Target, the bacterial small ribosomal subunit protein bS16: MAVRIRLARIGGKKQPSYRIIVTDSENINLSNHLEQIGFYNPRAEKDNIKIDLAKYDNWIKKGAKPTETVATLIKALRRANPPA

Starting binder, a nanobody numbered sequentially along its chain: QVQLVESGGGLVQAGDSLRLACAASGIDFKLYDMGWFRQAPGKEREYIARIDGIVGATYYADSVKGRYTISRDNAKNTAYLQMNSLKPEDTANYYCAASLALIGSFSEPNIAYWGQGTQVTVSS

This is the structural model for those sequences.
């Protein structure tokens, strides 16, 4: 039983958007995720990402494994919004 | 030292195709959105295409929609612009641009790095 943090696409081919979701790796049905912790809309010019980083970090502490795409997204977000 | 180096420009006839390449060095390429601007003589620089670094989503200005395709190869740290059905009004100096993903809009104030430009001339 492995918990993953992944993107789930909800937009069409021309306007992709994504939920950032926490899933059980044994559950292949993305509609049955454990928790949604954010969204990412790569084509929006404003407010293109919203993620609860406290929830993300909490899941990581519990042993959740992000996909490479999610890990890159978090890294990019933190570089763009460095802590004060 | 960060560098963006464009290549593939030149003189072509209307209706022809060209493929521009932008080789990036000195950055963690997948953390950057890559894009292209162009500047025709006597005009302001125009944003024409973008491909994001996280999921590879693309955007095109209406002036090139359906004729241009942006892509990227993260293994080669290179972005490409395929330009089909070229018209004389596509004549411009084409600039590769990089902006840190998620910093904001892909607009000139947010561009961190620019290429030197490559000239595309389309004759009728």
């Amino acid at each position: 039983m492995a918990v993953r943090i992944r993107l789930a696409r909800i937009g069409g081919k021309k306007q992709p958007s994504y939920r950032i979701i926490v899933t059980d790796s044994e559950n292949i049905n993305l509609s049955n995720h454990l928790e949604q912790i954010g969204f990412y809309n790569p084509r929006a010019e404003k407010d293109n990402i919203k993620i609860d980083l406290a929830k993300y970090d909490n899941w990581i502490k519990k042993g959740a494994k992000p996909t490479e795409t999610v890990a890159t997204l978090i890294k990019a977000l933190r570089r763009a919004n460095p802590p004060a | 030292q960060v560098q963006l180096v464009e290549s593939g420009g030149g003189l072509v006839q209307a209706g022809d195709s060209l493929r521009l390449a932008c080789a990036a060095s000195g950055i963690d390429f997948k953390l950057y959105d890559m894009g292209w601007f162009r500047q025709a003589p006597g005009k302001e620089r125009e944003y024409i295409a973008r491909i994001d670094g996280i999921v590879g989503a693309t955007y095109y200005a209406d002036s090139v929609k359906g004729r241009y395709t942006i892509s990227r190869d993260n293994a080669k740290n290179t972005a490409y612009l395929q330009m089909n059905s070229l018209k004389p009004e596509d004549t411009a100096n084409y600039y590769c641009a990089a902006s840190l993903a998620l910093i904001g809009s892909f607009s000139e104030p947010n561009i961190a790095y620019w290429g030197q430009g490559t000239q595309v001339t389309v004759s009728s």

The target site spans helices (including Thr72, Lys75, Ala76, Leu77 and Arg79), strands (Tyr18, Tyr40, Ile49) and loops (Pro16, Pro42 to Glu45, Asn48). All structures and binding outcomes here are computed, not measured. Each candidate carries one binder mutation and is compared with the incumbent, the best design so far.

## Candidate 1

Binder Val55, in CDR2, packs against target Tyr18, Tyr40 and Pro42. Would valine 55 to alanine be a predicted step backward?

Result: Yes, a large one. No reliable pose emerges, probably because alanine is too small to fill this hydrophobic patch.

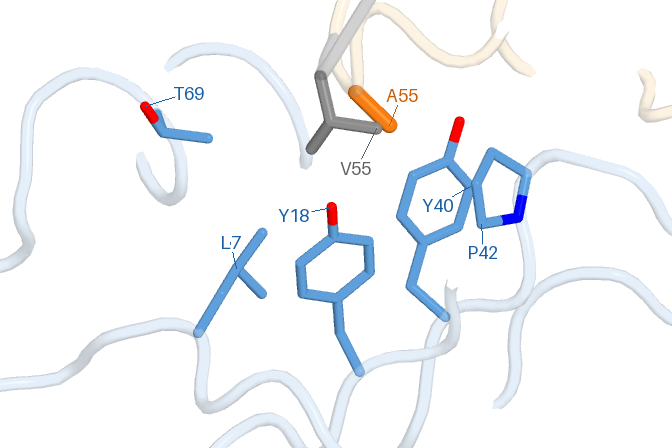
Valine 55 (gray) to alanine (orange), overlaid on the incumbent's pose, with target Tyr18, Tyr40 and Pro42 in blue. Only one of the repeated predictions is pictured each time, with dashes for its possible hydrogen bonds; the description keeps to bonds found in a majority of the models.

## Candidate 2

Binder Asp52, in CDR2, hydrogen-bonds to target Tyr40. What is the expected outcome of aspartate 52 to asparagine?

Result: Probably improved binding, and this becomes the incumbent. The hydrogen bond survives, and binder Tyr59 now meets target Arg43. A neutral amide may be easier to bury than a charge.

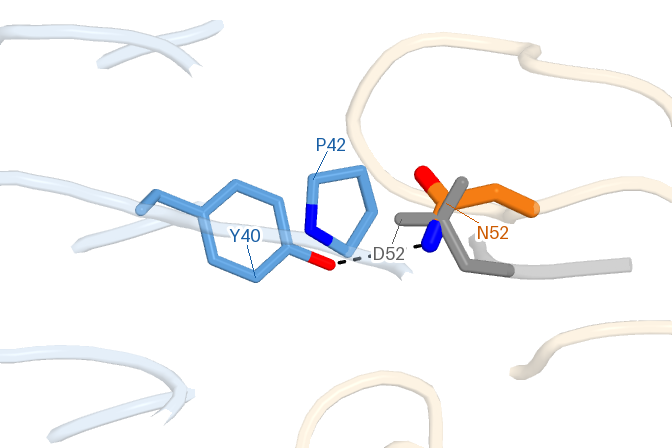
Aspartate 52 to asparagine, with target Tyr40 and Pro42.

## Candidate 3

Binder Gly104, in CDR3, grazes target Glu45. Is glycine 104 to proline predicted to strengthen or weaken binding?

Result: Neither, so the incumbent stays. Proline rests against target Glu45, Lys46 and Asn48, but contact with this polar loop apparently adds little.

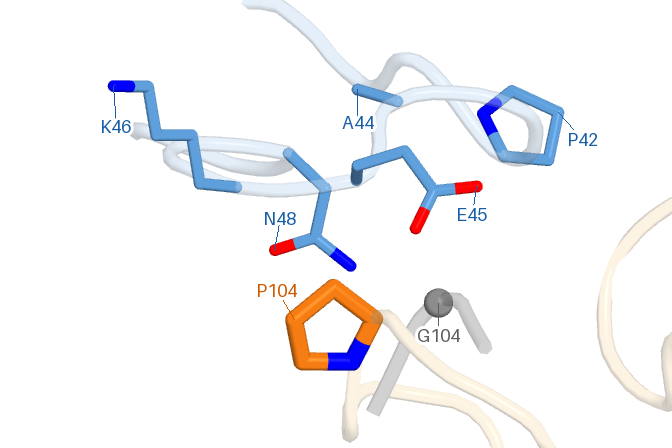
Glycine 104 to proline, with target Glu45, Lys46 and Asn48.

## Candidate 4

Binder Val55 sits against target Tyr18, Tyr40 and Pro42. Is valine 55 to leucine predicted to be affinity-enhancing, affinity-reducing or affinity-neutral?

Result: Affinity-reducing. Leucine keeps both tyrosines and reaches target Leu7 and Thr69, but loses Pro42, while binder Ile54 loses target Tyr40 and Thr72. The longer side chain seems to disturb its neighbour's fit.

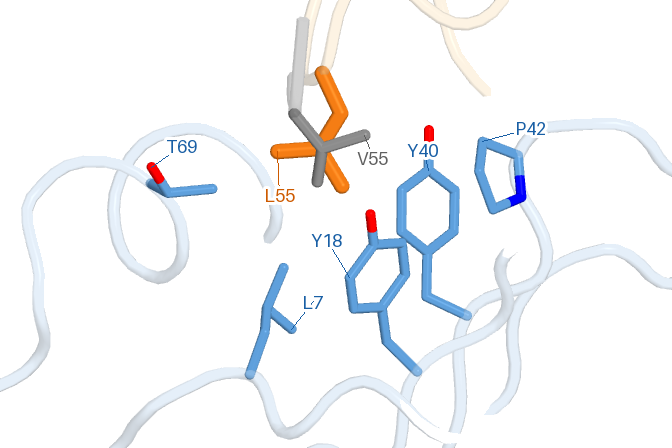
Valine 55 to leucine, with target Leu7, Tyr18, Tyr40, Pro42 and Thr69.

## Candidate 5

Binder Ser105, in CDR3, lies against target Glu45. How would you classify the predicted effect of serine 105 to asparagine: enhancing, reducing or neutral?

Result: Neutral, and serine stays. Asparagine makes the same contact, suggesting that either small polar residue serves.

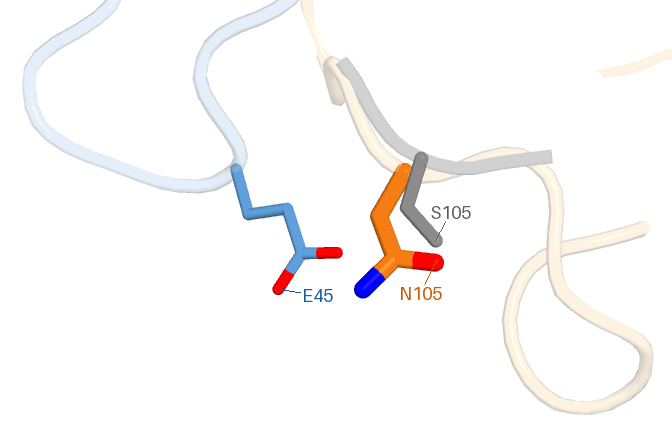
Serine 105 to asparagine, with target Glu45.

## Candidate 6

Binder Gly104 only brushes target Glu45. Would glycine 104 to aspartate be a step backward?

Result: Yes, predicted binding worsens sharply, with no dependable pose. Since proline is tolerated, repulsion from Glu45 is a likelier cause than added bulk.

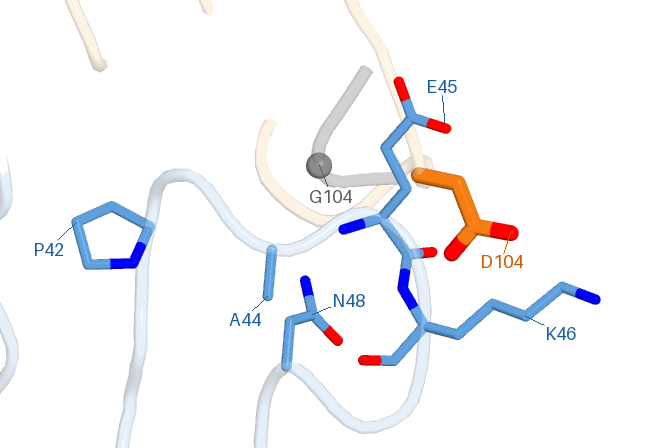
Glycine 104 to aspartate, overlaid on the incumbent's pose near target Glu45, Lys46 and Asn48.

## Candidate 7

Binder Leu100, in CDR3, makes only marginal contact with target Arg79 in the incumbent. What is the expected outcome of leucine 100 to arginine?

Result: Probably improved binding, making this the incumbent. The new arginine lies near Arg79, where like charges would ordinarily repel, so the contacts do not explain the gain.

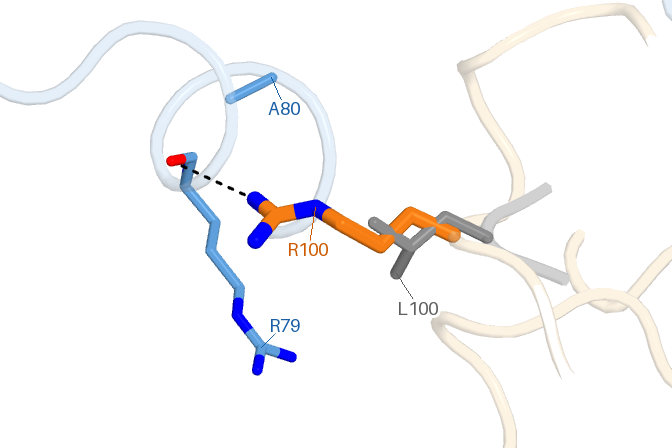
Leucine 100 to arginine, with target Arg79 and Ala80.

## Candidate 8

Binder Leu102, in CDR3, nestles among target Tyr40, Ile49, Ala76 and Leu77, its backbone hydrogen-bonded to Asn48. Is leucine 102 to arginine predicted to strengthen or weaken binding?

Result: Predicted to weaken it greatly. No convincing pose remains, probably because a long, charged side chain suits this hydrophobic pocket poorly.

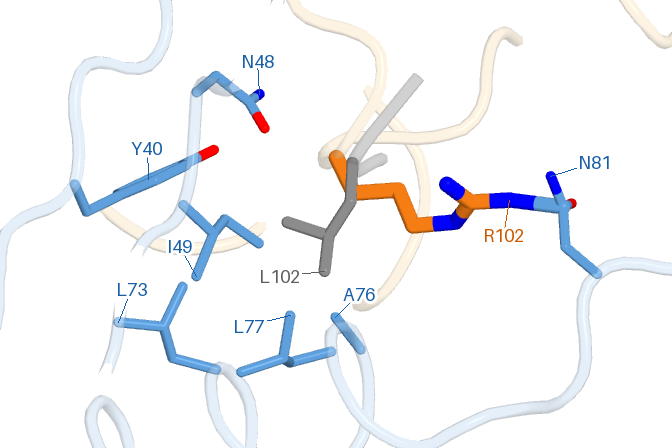
Leucine 102 to arginine, with target Tyr40, Ile49, Ala76 and Leu77.

## Candidate 9

With Arg100 now in the binder, its Gly104 skims target Ala44, Glu45 and Asn48. In this background, which predicted category fits glycine 104 to proline: affinity-enhancing, affinity-reducing or affinity-neutral?

Result: Affinity-neutral, so glycine stays. Proline again meets target Glu45, Lys46 and Asn48, while binder Ser105 loses Glu45, perhaps an even trade.

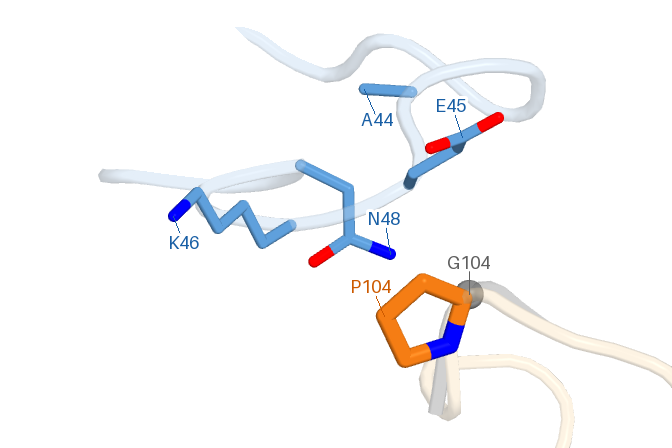
Glycine 104 to proline, with target Ala44, Glu45, Lys46 and Asn48.

## Candidate 10

Binder Val55 still occupies the patch formed by target Tyr18, Tyr40 and Pro42. Would you classify valine 55 to aspartate as enhancing, reducing or neutral for predicted affinity?

Result: Strongly reducing, with no trustworthy pose. Burying a carboxylate against these rings is probably costly. Together with alanine and leucine, this suggests that both size and hydrophobicity matter.

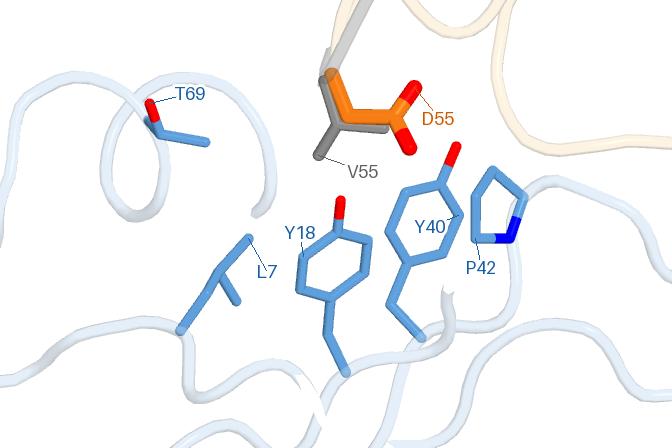
Valine 55 to aspartate, overlaid on the incumbent's pose near target Tyr18, Tyr40 and Pro42.

## Candidate 11

Binder Lys30, in CDR1, leans on target Thr72. Would lysine 30 to alanine be a predicted step backward?

Result: No, more like standing still, and lysine is kept. Alanine hardly reaches Thr72, so that contact seems dispensable.

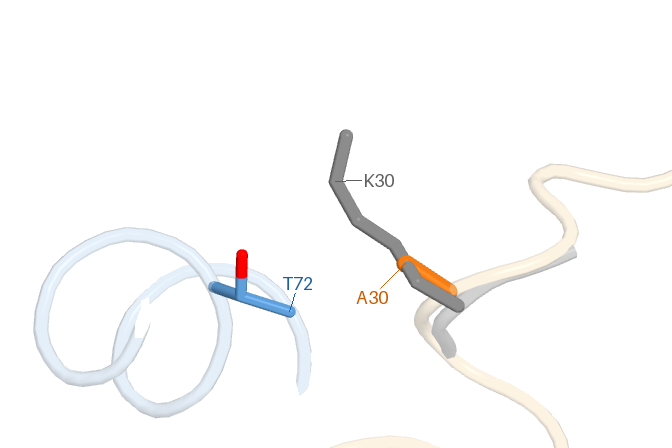
Lysine 30 to alanine, with target Thr72.

## Candidate 12

Binder Ala57, in CDR2, has no consistent target contact in the incumbent. What is the expected outcome of alanine 57 to isoleucine?

Result: Probably improved binding, and this takes over as incumbent. Isoleucine packs against target Pro16, Tyr18 and Pro42, likely extending the hydrophobic contact beside binder Val55.

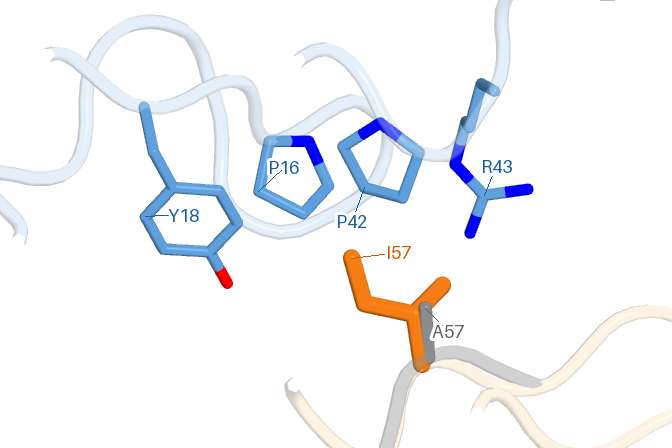
Alanine 57 to isoleucine, with target Pro16, Tyr18 and Pro42.

## Candidate 13

Binder Tyr32, in CDR1, both hydrogen-bonds to and rests against target Arg79. Is tyrosine 32 to serine predicted to strengthen or weaken binding?

Result: Predicted to weaken it greatly. Serine makes no lasting contact. Binder Asp28 switches its salt bridge from target Lys75 to Arg79, while binder Leu31 loses Lys75 and Ile54 loses Thr72. The ring may help seat this side of the binder.

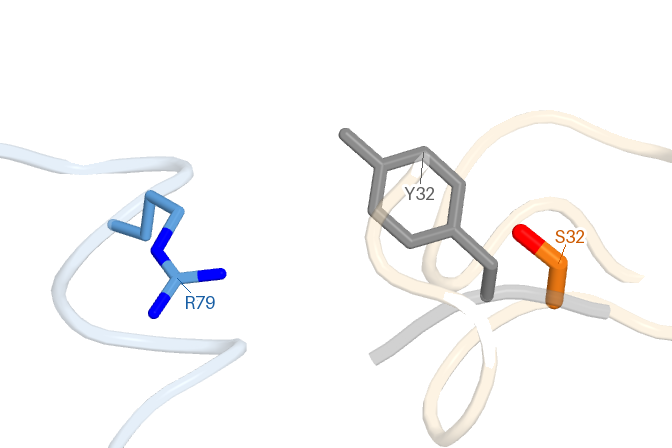
Tyrosine 32 to serine, with target Arg79.

## Candidate 14

In the current incumbent, binder Lys30 forms a salt bridge with target Glu68. How would you categorise the predicted effect of lysine 30 to aspartate: affinity-enhancing, affinity-reducing or affinity-neutral?

Result: Affinity-neutral, so the incumbent holds. Aspartate gives up the bridge and just grazes target Thr72. Binder Asp28 gains a salt bridge to target Arg79, and binder Arg100 no longer lies near that residue. These shifts may compensate, though the alanine result also suggests an undemanding position.

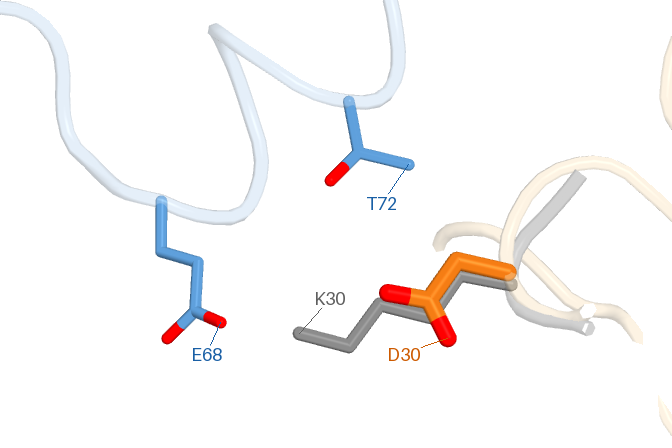
Lysine 30 to aspartate, with target Glu68 and Thr72.

## Candidate 15

Binder Tyr32 holds target Arg79 through packing and a hydrogen bond. Does tyrosine 32 to glutamine class as enhancing, reducing or neutral for predicted affinity?

Result: Strongly reducing. Glutamine finds no stable partner, binder Ile57 loses target Pro42, and binder Arg100 is no longer near Arg79. As with serine, hydrogen-bonding ability alone apparently cannot replace the aromatic side chain.

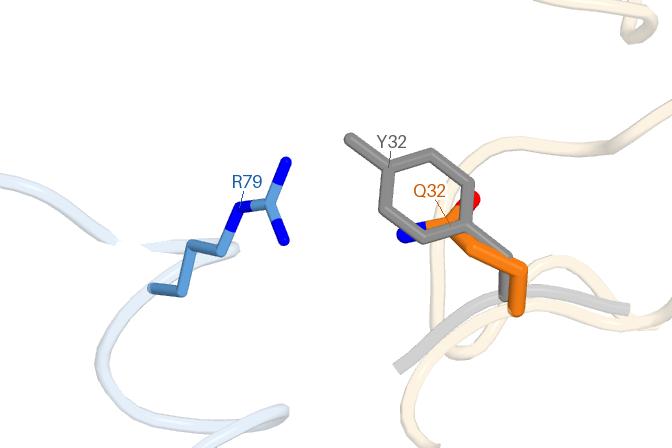
Tyrosine 32 to glutamine, with target Arg79.

## Candidate 16

Binder Gly104 lightly touches target Ala44, Glu45 and Asn48. Would glycine 104 to glutamate be a predicted step backward?

Result: Yes, a large one, leaving no credible pose. This echoes aspartate and again points to repulsion from Glu45.

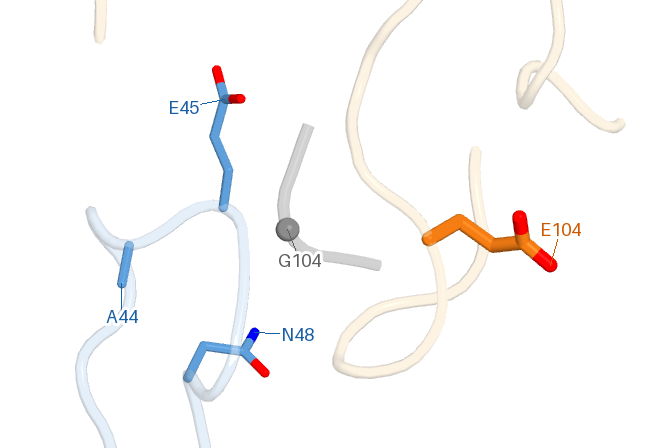
Glycine 104 to glutamate, overlaid on the incumbent's pose near target Ala44, Glu45 and Asn48.

## Candidate 17

Binder Leu102 fills the pocket of target Tyr40, Ile49, Ala76 and Leu77, with a backbone hydrogen bond to Asn48. What is the expected outcome of leucine 102 to serine?

Result: Probably much diminished binding, without a reliable pose. Small, polar serine fares poorly just as large, charged arginine does, suggesting that the pocket needs hydrophobic filling.

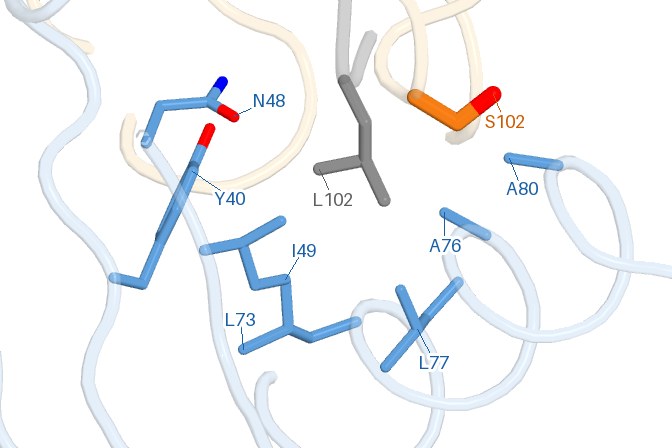
Leucine 102 to serine, overlaid on the incumbent's pose near target Tyr40, Ile49, Ala76 and Leu77.

## What the predictions favor

The best design combines aspartate 52 to asparagine, leucine 100 to arginine and alanine 57 to isoleucine. It is predicted to bind far better than the start, with a confidently modelled interface.

Final binder: QVQLVESGGGLVQAGDSLRLACAASGIDFKLYDMGWFRQAPGKEREYIARINGIVGITYYADSVKGRYTISRDNAKNTAYLQMNSLKPEDTANYYCAASRALIGSFSEPNIAYWGQGTQVTVSS

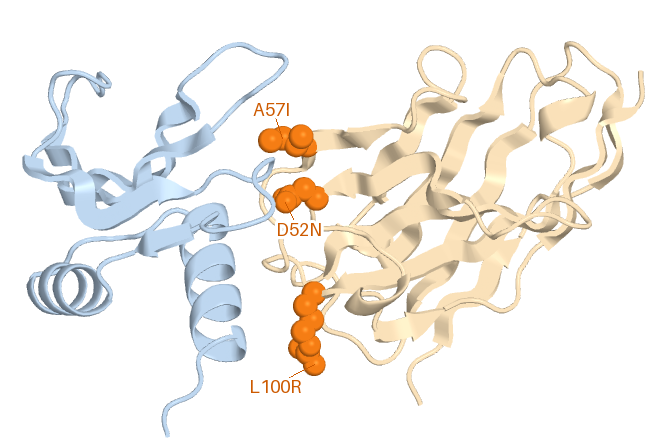
The final complex, with the target pale blue, the binder pale orange and the mutated side chains as orange spheres.

The predictions favor well-fitted hydrophobic side chains on either side of target Tyr40. Binder Leu102 fills the pocket by target Ile49, Ala76 and Leu77, while binder Val55 and Ile57 cover the patch around target Tyr18 and Pro42. Position 55 prefers valine over the smaller, larger and charged options tried.

Target Arg79 appears to want the binder's aromatic Tyr32, and target Tyr40 a neutral hydrogen-bonding partner at binder position 52. Binder Arg100 is favored for reasons that remain unclear. Binder Asp28, Leu31 and Ile54 also contact the target but are untested, while positions 30 and 105 tolerate the changes tried.

The predictions argue against polar or charged replacements for binder Leu102, swapping binder Tyr32 for a smaller polar residue, and placing an acid at binder position 104, where glycine or proline sits comfortably beside target Glu45.